# Substitutions in a nanobody designed against a DUF1987 domain

The target is a DUF1987 domain-containing protein from a Bacteroidota bacterium. Its site is mostly helical, mixing aliphatic side chains with charged and polar ones. All structures and binding effects here are computed, not measured.

Target sequence: MEKAIYFDATEDTPKVVLDKEKMKFEISGRSLPEDAEKFYETALNWMRNYANEPSSFTDFNINLEYFNSGSVKQVLKILITLEKVVKNGGKVSITWFYNQDDELMEIKGQEIKSILKIPFHLKIIE

Starting nanobody: QVQLVESGGGVVQTGDSLMLSCTVSGHTKGVRSFGWFRQTPRKQREFVAAILRIIELPIYGNSVKGRFTVSRDNAKNMVYLRMNSLKPEDTAVYFCAVKSYGGKGAYDSEEYQYWGQGTQVTVSS

The predicted pose of the binder on its target:
Amino acid sequence: MEKAIYFDATEDTPKVVLDKEKMKFEISGRSLPEDAEKFYETALNWMRNYANEPSSFTDFNINLEYFNSGSVKQVLKILITLEKVVKNGGKVSITWFYNQDDELMEIKGQEIKSILKIPFHLKIIE
Amino acid sequence: QVQLVESGGGVVQTGDSLMLSCTVSGHTKGVRSFGWFRQTPRKQREFVAAILRIIELPIYGNSVKGRFTVSRDNAKNMVYLRMNSLKPEDTAVYFCAVKSYGGKGAYDSEEYQYWGQGTQVTVSS
């Protein structure tokens, strides 16, 4: 089993937590990396390996205040690995958090929900 | 409230390219996905491609991935489907459609509320 990932948030990059033992799966903050593919590469590879032998339940939390177009593609690739988690016998849930006054983030969540085949819940944060 | 008109269909040879156009008019504020579907007489309507409105992400059916490209020109209110390396199996009536807010997946024709009349594409062997 690969070591858990704990990337601290910066002003322009999100916090990333991927920890099987503690059952924590989170991407939160601001995602404006100059090279989104490079920034997310470790997390994506971790998720691909995790999906081979997943926990019985994976609750993945997305709480992004902002993300650029490159980040959209990488975050989506990460969330798609959860479809393999289901194939390998795990149950999954994605929670997409958005602020009540952030209509655009709500719409982006709805658009991503429309292309995933796993439970995806939009949740307002205060 | 939304109107869709396809154009660009026709008869082509195996290996040819063709571009379909779709003019989208009316009240598009609630539209979340612009899709292309196709149908033959003996099969259900098959998902071909779609582009998400805000995220602007193209998605493709497995049978066309790598050969077809969906794109959008917002200034002209147009949605395009460029079809390369055409095969006889691509012969179908092609429909442009839009999906509004709510519902399930962007792949499902049942989730699309507004449809064009369709344009015939015939690929000769």

Numbering is sequential along each chain, not by an antibody scheme. Substitutions are in the nanobody, and each candidate is built on and compared with the incumbent, the best design so far.

## Candidate 1: G105P

Gly105, in CDR3, only grazes target Ser114. In the predictions, G105P appears to boost binding, and it is retained. Proline is just as peripheral, but nanobody Tyr107 gains contact with target Lys117. The ring may stiffen the loop in a useful conformation.

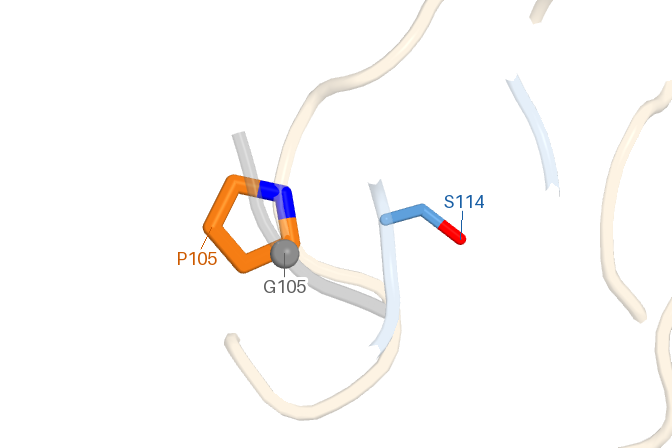
G105P beside target Ser114, with the old side chain gray, the new one orange and target residues blue. Only one of the repeated predictions is pictured each time, with dashes for its possible hydrogen bonds; the discussion ignores those that don't recur across predictions.

## Candidate 2: R53K and Y107S

Arg53 (CDR2) brushes target Glu111, while Tyr107 (CDR3) rests on target Ile115 and Lys117. Incorporating both substitutions is expected to reduce affinity sharply. No reliable binding pose emerges. Lysine preserves the charge, so losing the aromatic ring is a plausible cause, although neither change is tested alone.

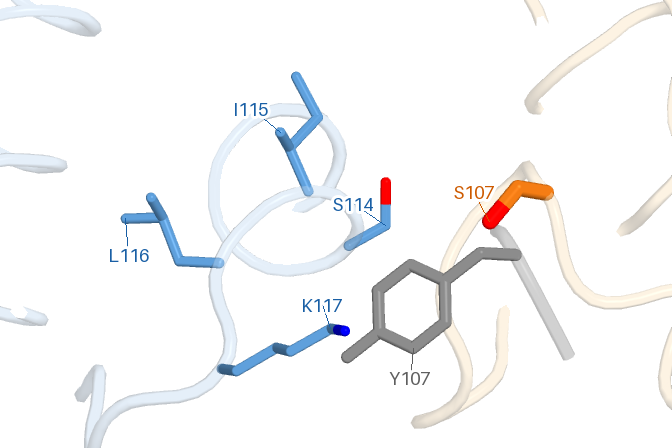
Y107S with target Ser114, Ile115, Leu116 and Lys117.

## Candidate 3: L52V and G103V

Leu52 (CDR2) lies against target Glu111 and Ile115, and the backbone of Gly103 (CDR3) hydrogen-bonds to target Gln110. This variant's affinity is estimated to be far below the incumbent's. Its placement is uncertain. Valine may fall short at 52 or restrict the backbone at 103.

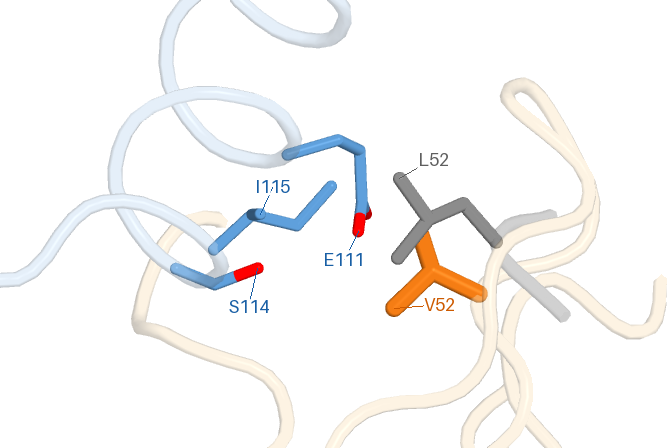
L52V with target Glu111, Ser114 and Ile115.

## Candidate 4: K104I

Lys104, in CDR3, makes only glancing contact with target Ser114. The nanobody with K104I is a much weaker predicted hit than the incumbent. Isoleucine is equally marginal, and nanobody Gly103 gains a backbone-to-backbone hydrogen bond with target Gln110. These contacts do not explain the decline.

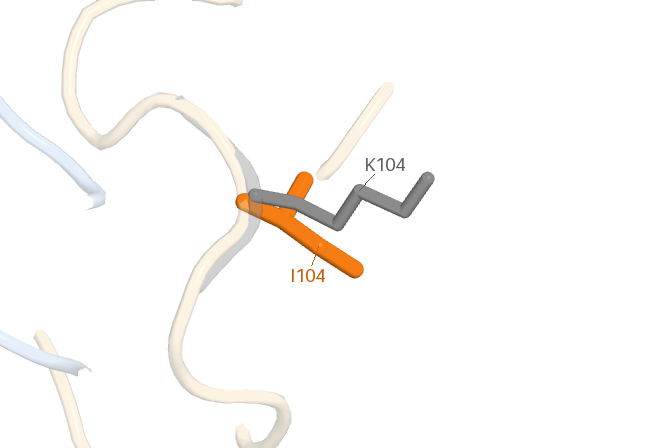
K104I, with no target residue close enough to be drawn.

## Candidate 5: R53N and Y107K

Arg53 sits at the edge of target Glu111, and Tyr107 covers target Ile115 and Lys117. In the modelling, this pair appears to compromise binding severely. The complex cannot be placed with confidence. Lysine at 107 would replace a flat packing surface with a positive charge near target Lys117, though losing Arg53 may also matter.

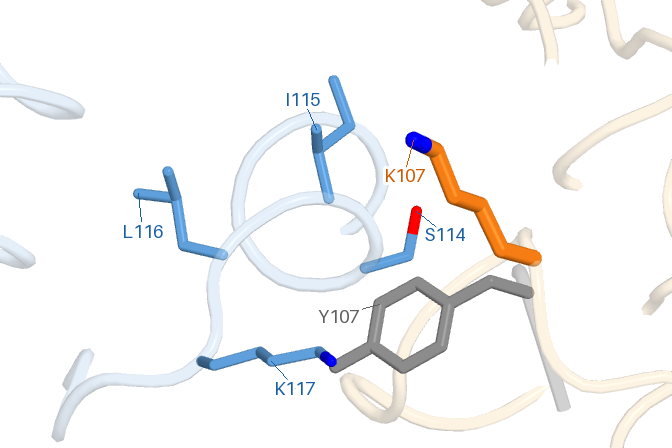
Y107K with target Ser114, Ile115, Leu116 and Lys117.

## Candidate 6: I54V

Ile54, in CDR2, contacts target Ile107, Lys108 and Glu111, and its backbone hydrogen-bonds to Glu111. Incorporating I54V is predicted to leave affinity about the same, so the incumbent stays. Valine preserves all these interactions, suggesting that isoleucine's extra carbon contributes little.

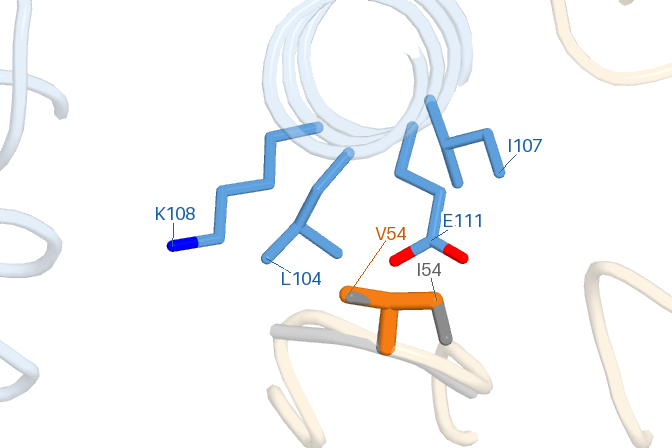
I54V with target Leu104, Ile107, Lys108 and Glu111.

## Candidate 7: R53Y and I55Y

Arg53 skims target Glu111. Ile55 (CDR2) nestles among target Val72, Lys108, Glu111 and Ile112, with a backbone hydrogen bond to Glu111. The double tyrosine variant's estimated affinity is much lower than the incumbent's. No dependable pose is found. A ring may be too bulky at 55, but its effect cannot be separated from that of R53Y.

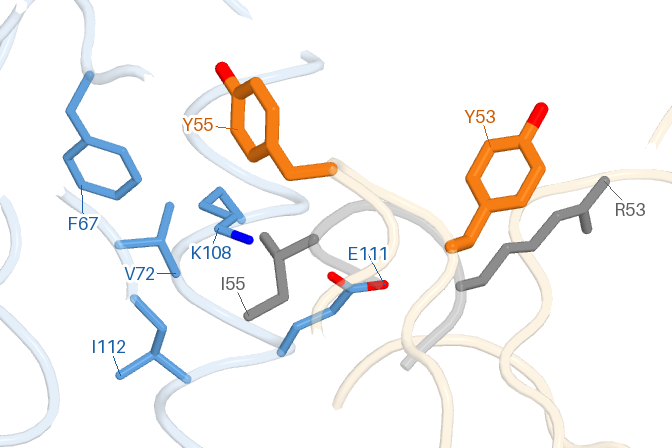
I55Y and R53Y with target Phe67, Val72, Lys108, Glu111 and Ile112.

## Candidate 8: R32F and I54H

Arg32 (CDR1) leans on target Ile107, while Ile54 meets target Ile107, Lys108 and Glu111. The nanobody with both substitutions is a stronger predicted hit and becomes the incumbent.

Phe32 keeps the Ile107 contact, plausibly offering a better nonpolar partner. His54 exchanges contact with target Lys108 for Leu104, keeps the backbone hydrogen bond to Glu111 and adds another through its side chain. Either substitution, or both, may supply the gain.

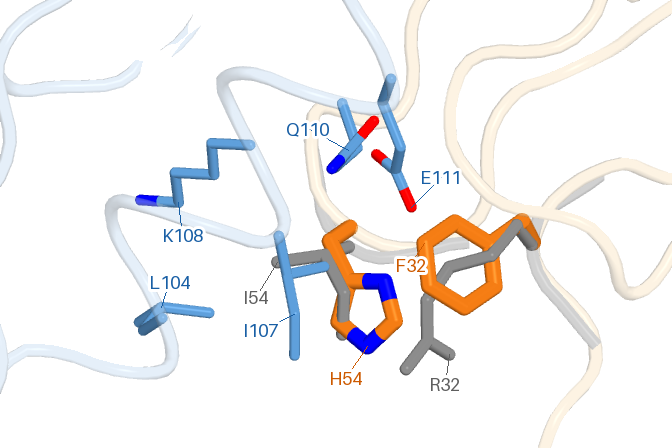
I54H and R32F with target Leu104, Ile107, Lys108, Gln110 and Glu111.

## Candidate 9: F32K and H54N

Phe32 contacts target Ile107. His54 rests on target Leu104, Ile107 and Glu111, hydrogen-bonding to the last. Computationally, this pair appears to compromise binding heavily. The pose becomes uncertain. Lysine and asparagine may offer too little packing surface for this aliphatic patch.

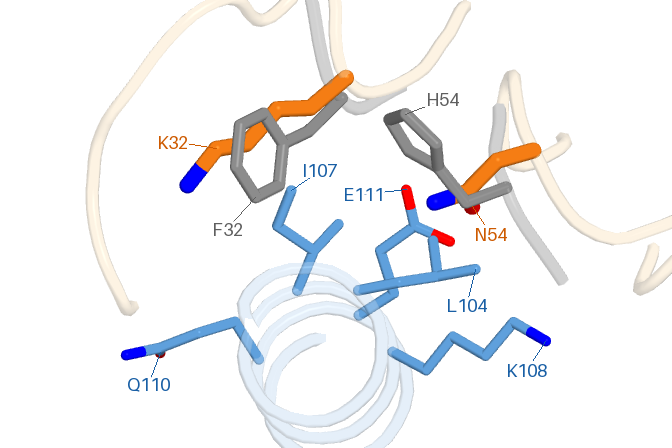
H54N and F32K laid onto the earlier design's pose, with target Leu104, Ile107, Lys108 and Glu111.

## Candidate 10: I55R and L57I

Ile55 contacts target Val72, Lys108 and Glu111, and Leu57 (CDR2) reaches target Leu76. Incorporating these substitutions is expected to reduce affinity greatly. No convincing complex results. Arginine would bring positive charge between target Val72 and Lys108, although altered branching at 57 could also interfere.

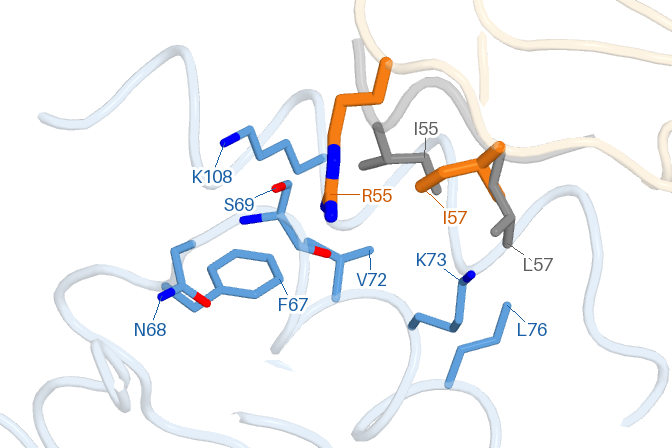
I55R and L57I laid onto the earlier design's pose, with target Val72, Lys73, Leu76 and Lys108.

## Candidate 11: L52M and I59R

Leu52 and Ile59, both in CDR2, share target Ile115, and Leu52 also meets target Glu111. The variant's affinity is estimated to be far lower than the incumbent's. Its position on the target is unresolved. A flexible methionine and a charged arginine may together disrupt the nonpolar cover over Ile115.

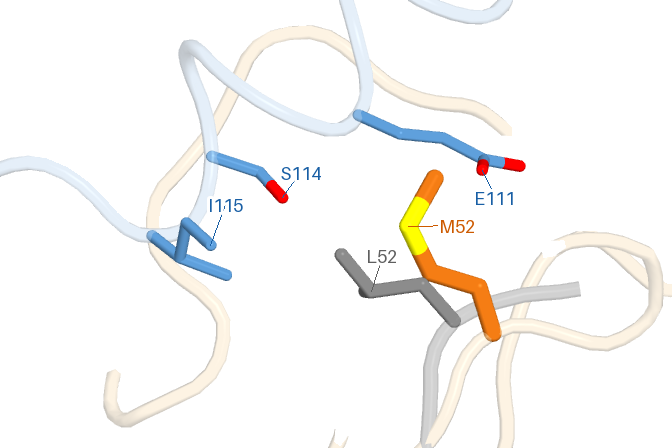
L52M laid onto the earlier design's pose, with target Glu111, Ser114 and Ile115.

## Candidate 12: F32L and G103P

Phe32 lies on target Ile107, and Gly103 makes a backbone hydrogen bond to target Gln110. The nanobody with this pair is a far weaker predicted hit. Leu32 contacts target Glu111 instead of Ile107, and Pro103 makes no persistent contact. Lost packing may be responsible, or position 103 may need glycine's flexibility, which would also fit candidate 3.

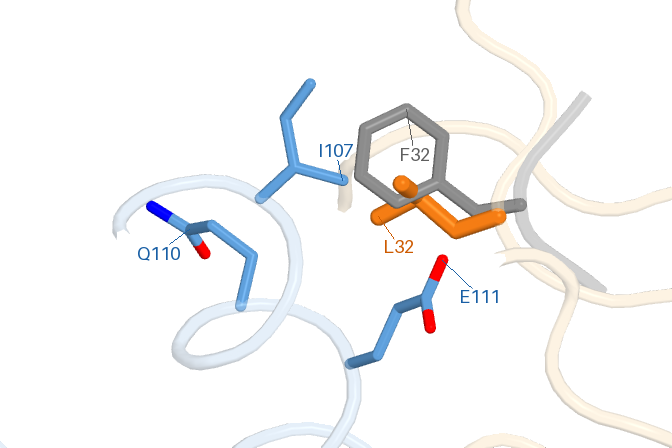
F32L with target Ile107, Gln110 and Glu111.

## Candidate 13: G102L and A106I

In CDR3, Gly102 grazes target Gln110 and Ser114. Ala106 rests on Ser114, and their backbones share a hydrogen bond. In the predictions, the pair appears to boost binding, and both substitutions are carried forward.

Leu102 packs against Gln110, while Ile106 preserves both Ser114 interactions. Nanobody Leu57 gains contact with target Val72, and Tyr107 hydrogen-bonds to the backbone of target Ile115, although Gly103 loses its bond to Gln110. The larger aliphatic side chains may seat the loop more snugly.

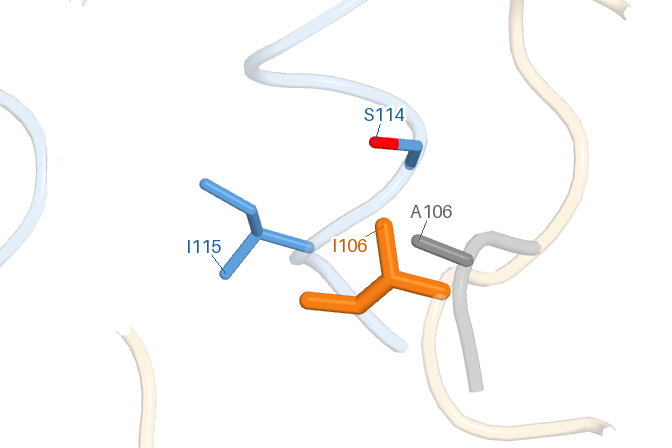
A106I with target Ser114 and Ile115.

## Candidate 14: L52I and Y107P

Leu52 contacts target Glu111 and Ile115. Tyr107 lies across target Ile115 and Lys117 and hydrogen-bonds to the Ile115 backbone. Incorporating both substitutions is predicted to reduce affinity sharply.

Ile52 keeps leucine's contacts, but Pro107 has no stable partner, and nanobody Leu57 loses target Val72 and Lys73. Removing tyrosine is the likelier cause, consistent with candidates 2 and 5, though it is never isolated.

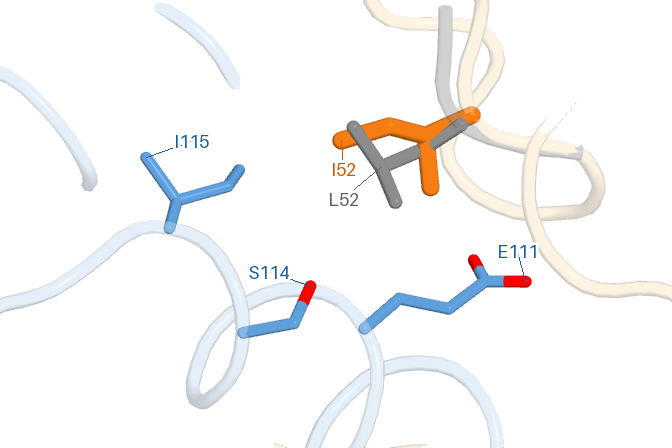
L52I with target Glu111, Ser114 and Ile115.

## Candidate 15: L102Q and I106Y

Leu102 presses against target Gln110, while Ile106 contacts target Ser114 and bonds to its backbone. This variant's affinity is estimated to be far below the incumbent's.

Both new residues merely graze those partners, and the backbone bond disappears. Nanobody Phe32 shifts from target Ile107 to Gln110, Glu111 and Ser114, and Leu57 loses target Val72 and Lys73. The polar amide, the bulky ring or both may unseat CDR3 and disturb the other loops.

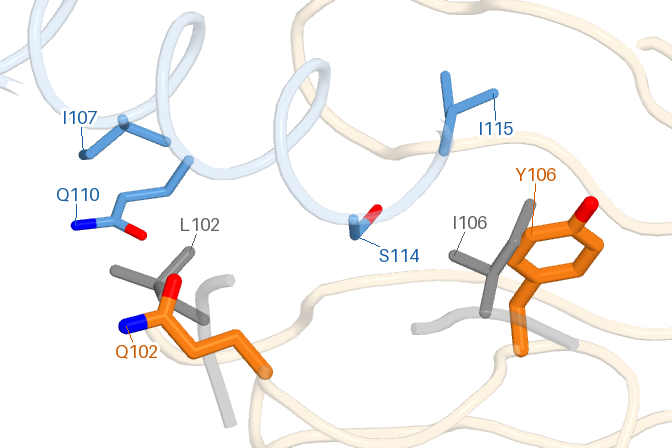
I106Y and L102Q with target Ile107, Gln110, Ser114 and Ile115.

## Final design and interface preferences

Candidate 13 is the best design overall, carrying R32F, I54H, G102L, G105P and A106I. It has a confidently modelled interface and is predicted to bind far better than the starting nanobody.

Final sequence: QVQLVESGGGVVQTGDSLMLSCTVSGHTKGVFSFGWFRQTPRKQREFVAAILRHIELPIYGNSVKGRFTVSRDNAKNMVYLRMNSLKPEDTAVYFCAVKSYLGKPIYDSEEYQYWGQGTQVTVSS

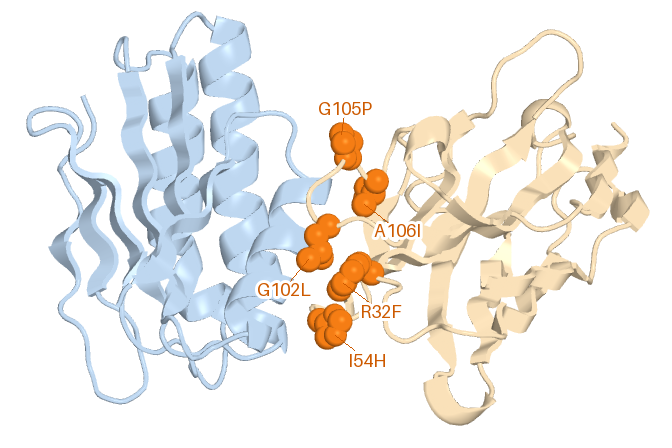
The final complex, with the target pale blue, the nanobody pale orange and side chains that differ from the start as orange spheres.

The predictions favor a largely nonpolar binding surface secured by hydrogen bonds to target Glu111, Ser114 and Ile115. In CDR2, aliphatic Leu52 and Ile59 cover target Ile115, while Ile55 and Leu57 engage the patch around target Val72, Leu76 and Ile112. Phe32 and His54 are favored together, both packing on target Ile107, with the histidine also bonding to Glu111.

In CDR3, the predictions favor aliphatic side chains at 102 and 106, against target Gln110 and Ser114, along with proline at 105 and tyrosine at 107. They disfavor isoleucine at 104. Evidence from paired substitutions only also argues against arginine or tyrosine at 55, arginine at 59, tyrosine at 106, and replacing Arg53, Gly103 or Tyr107.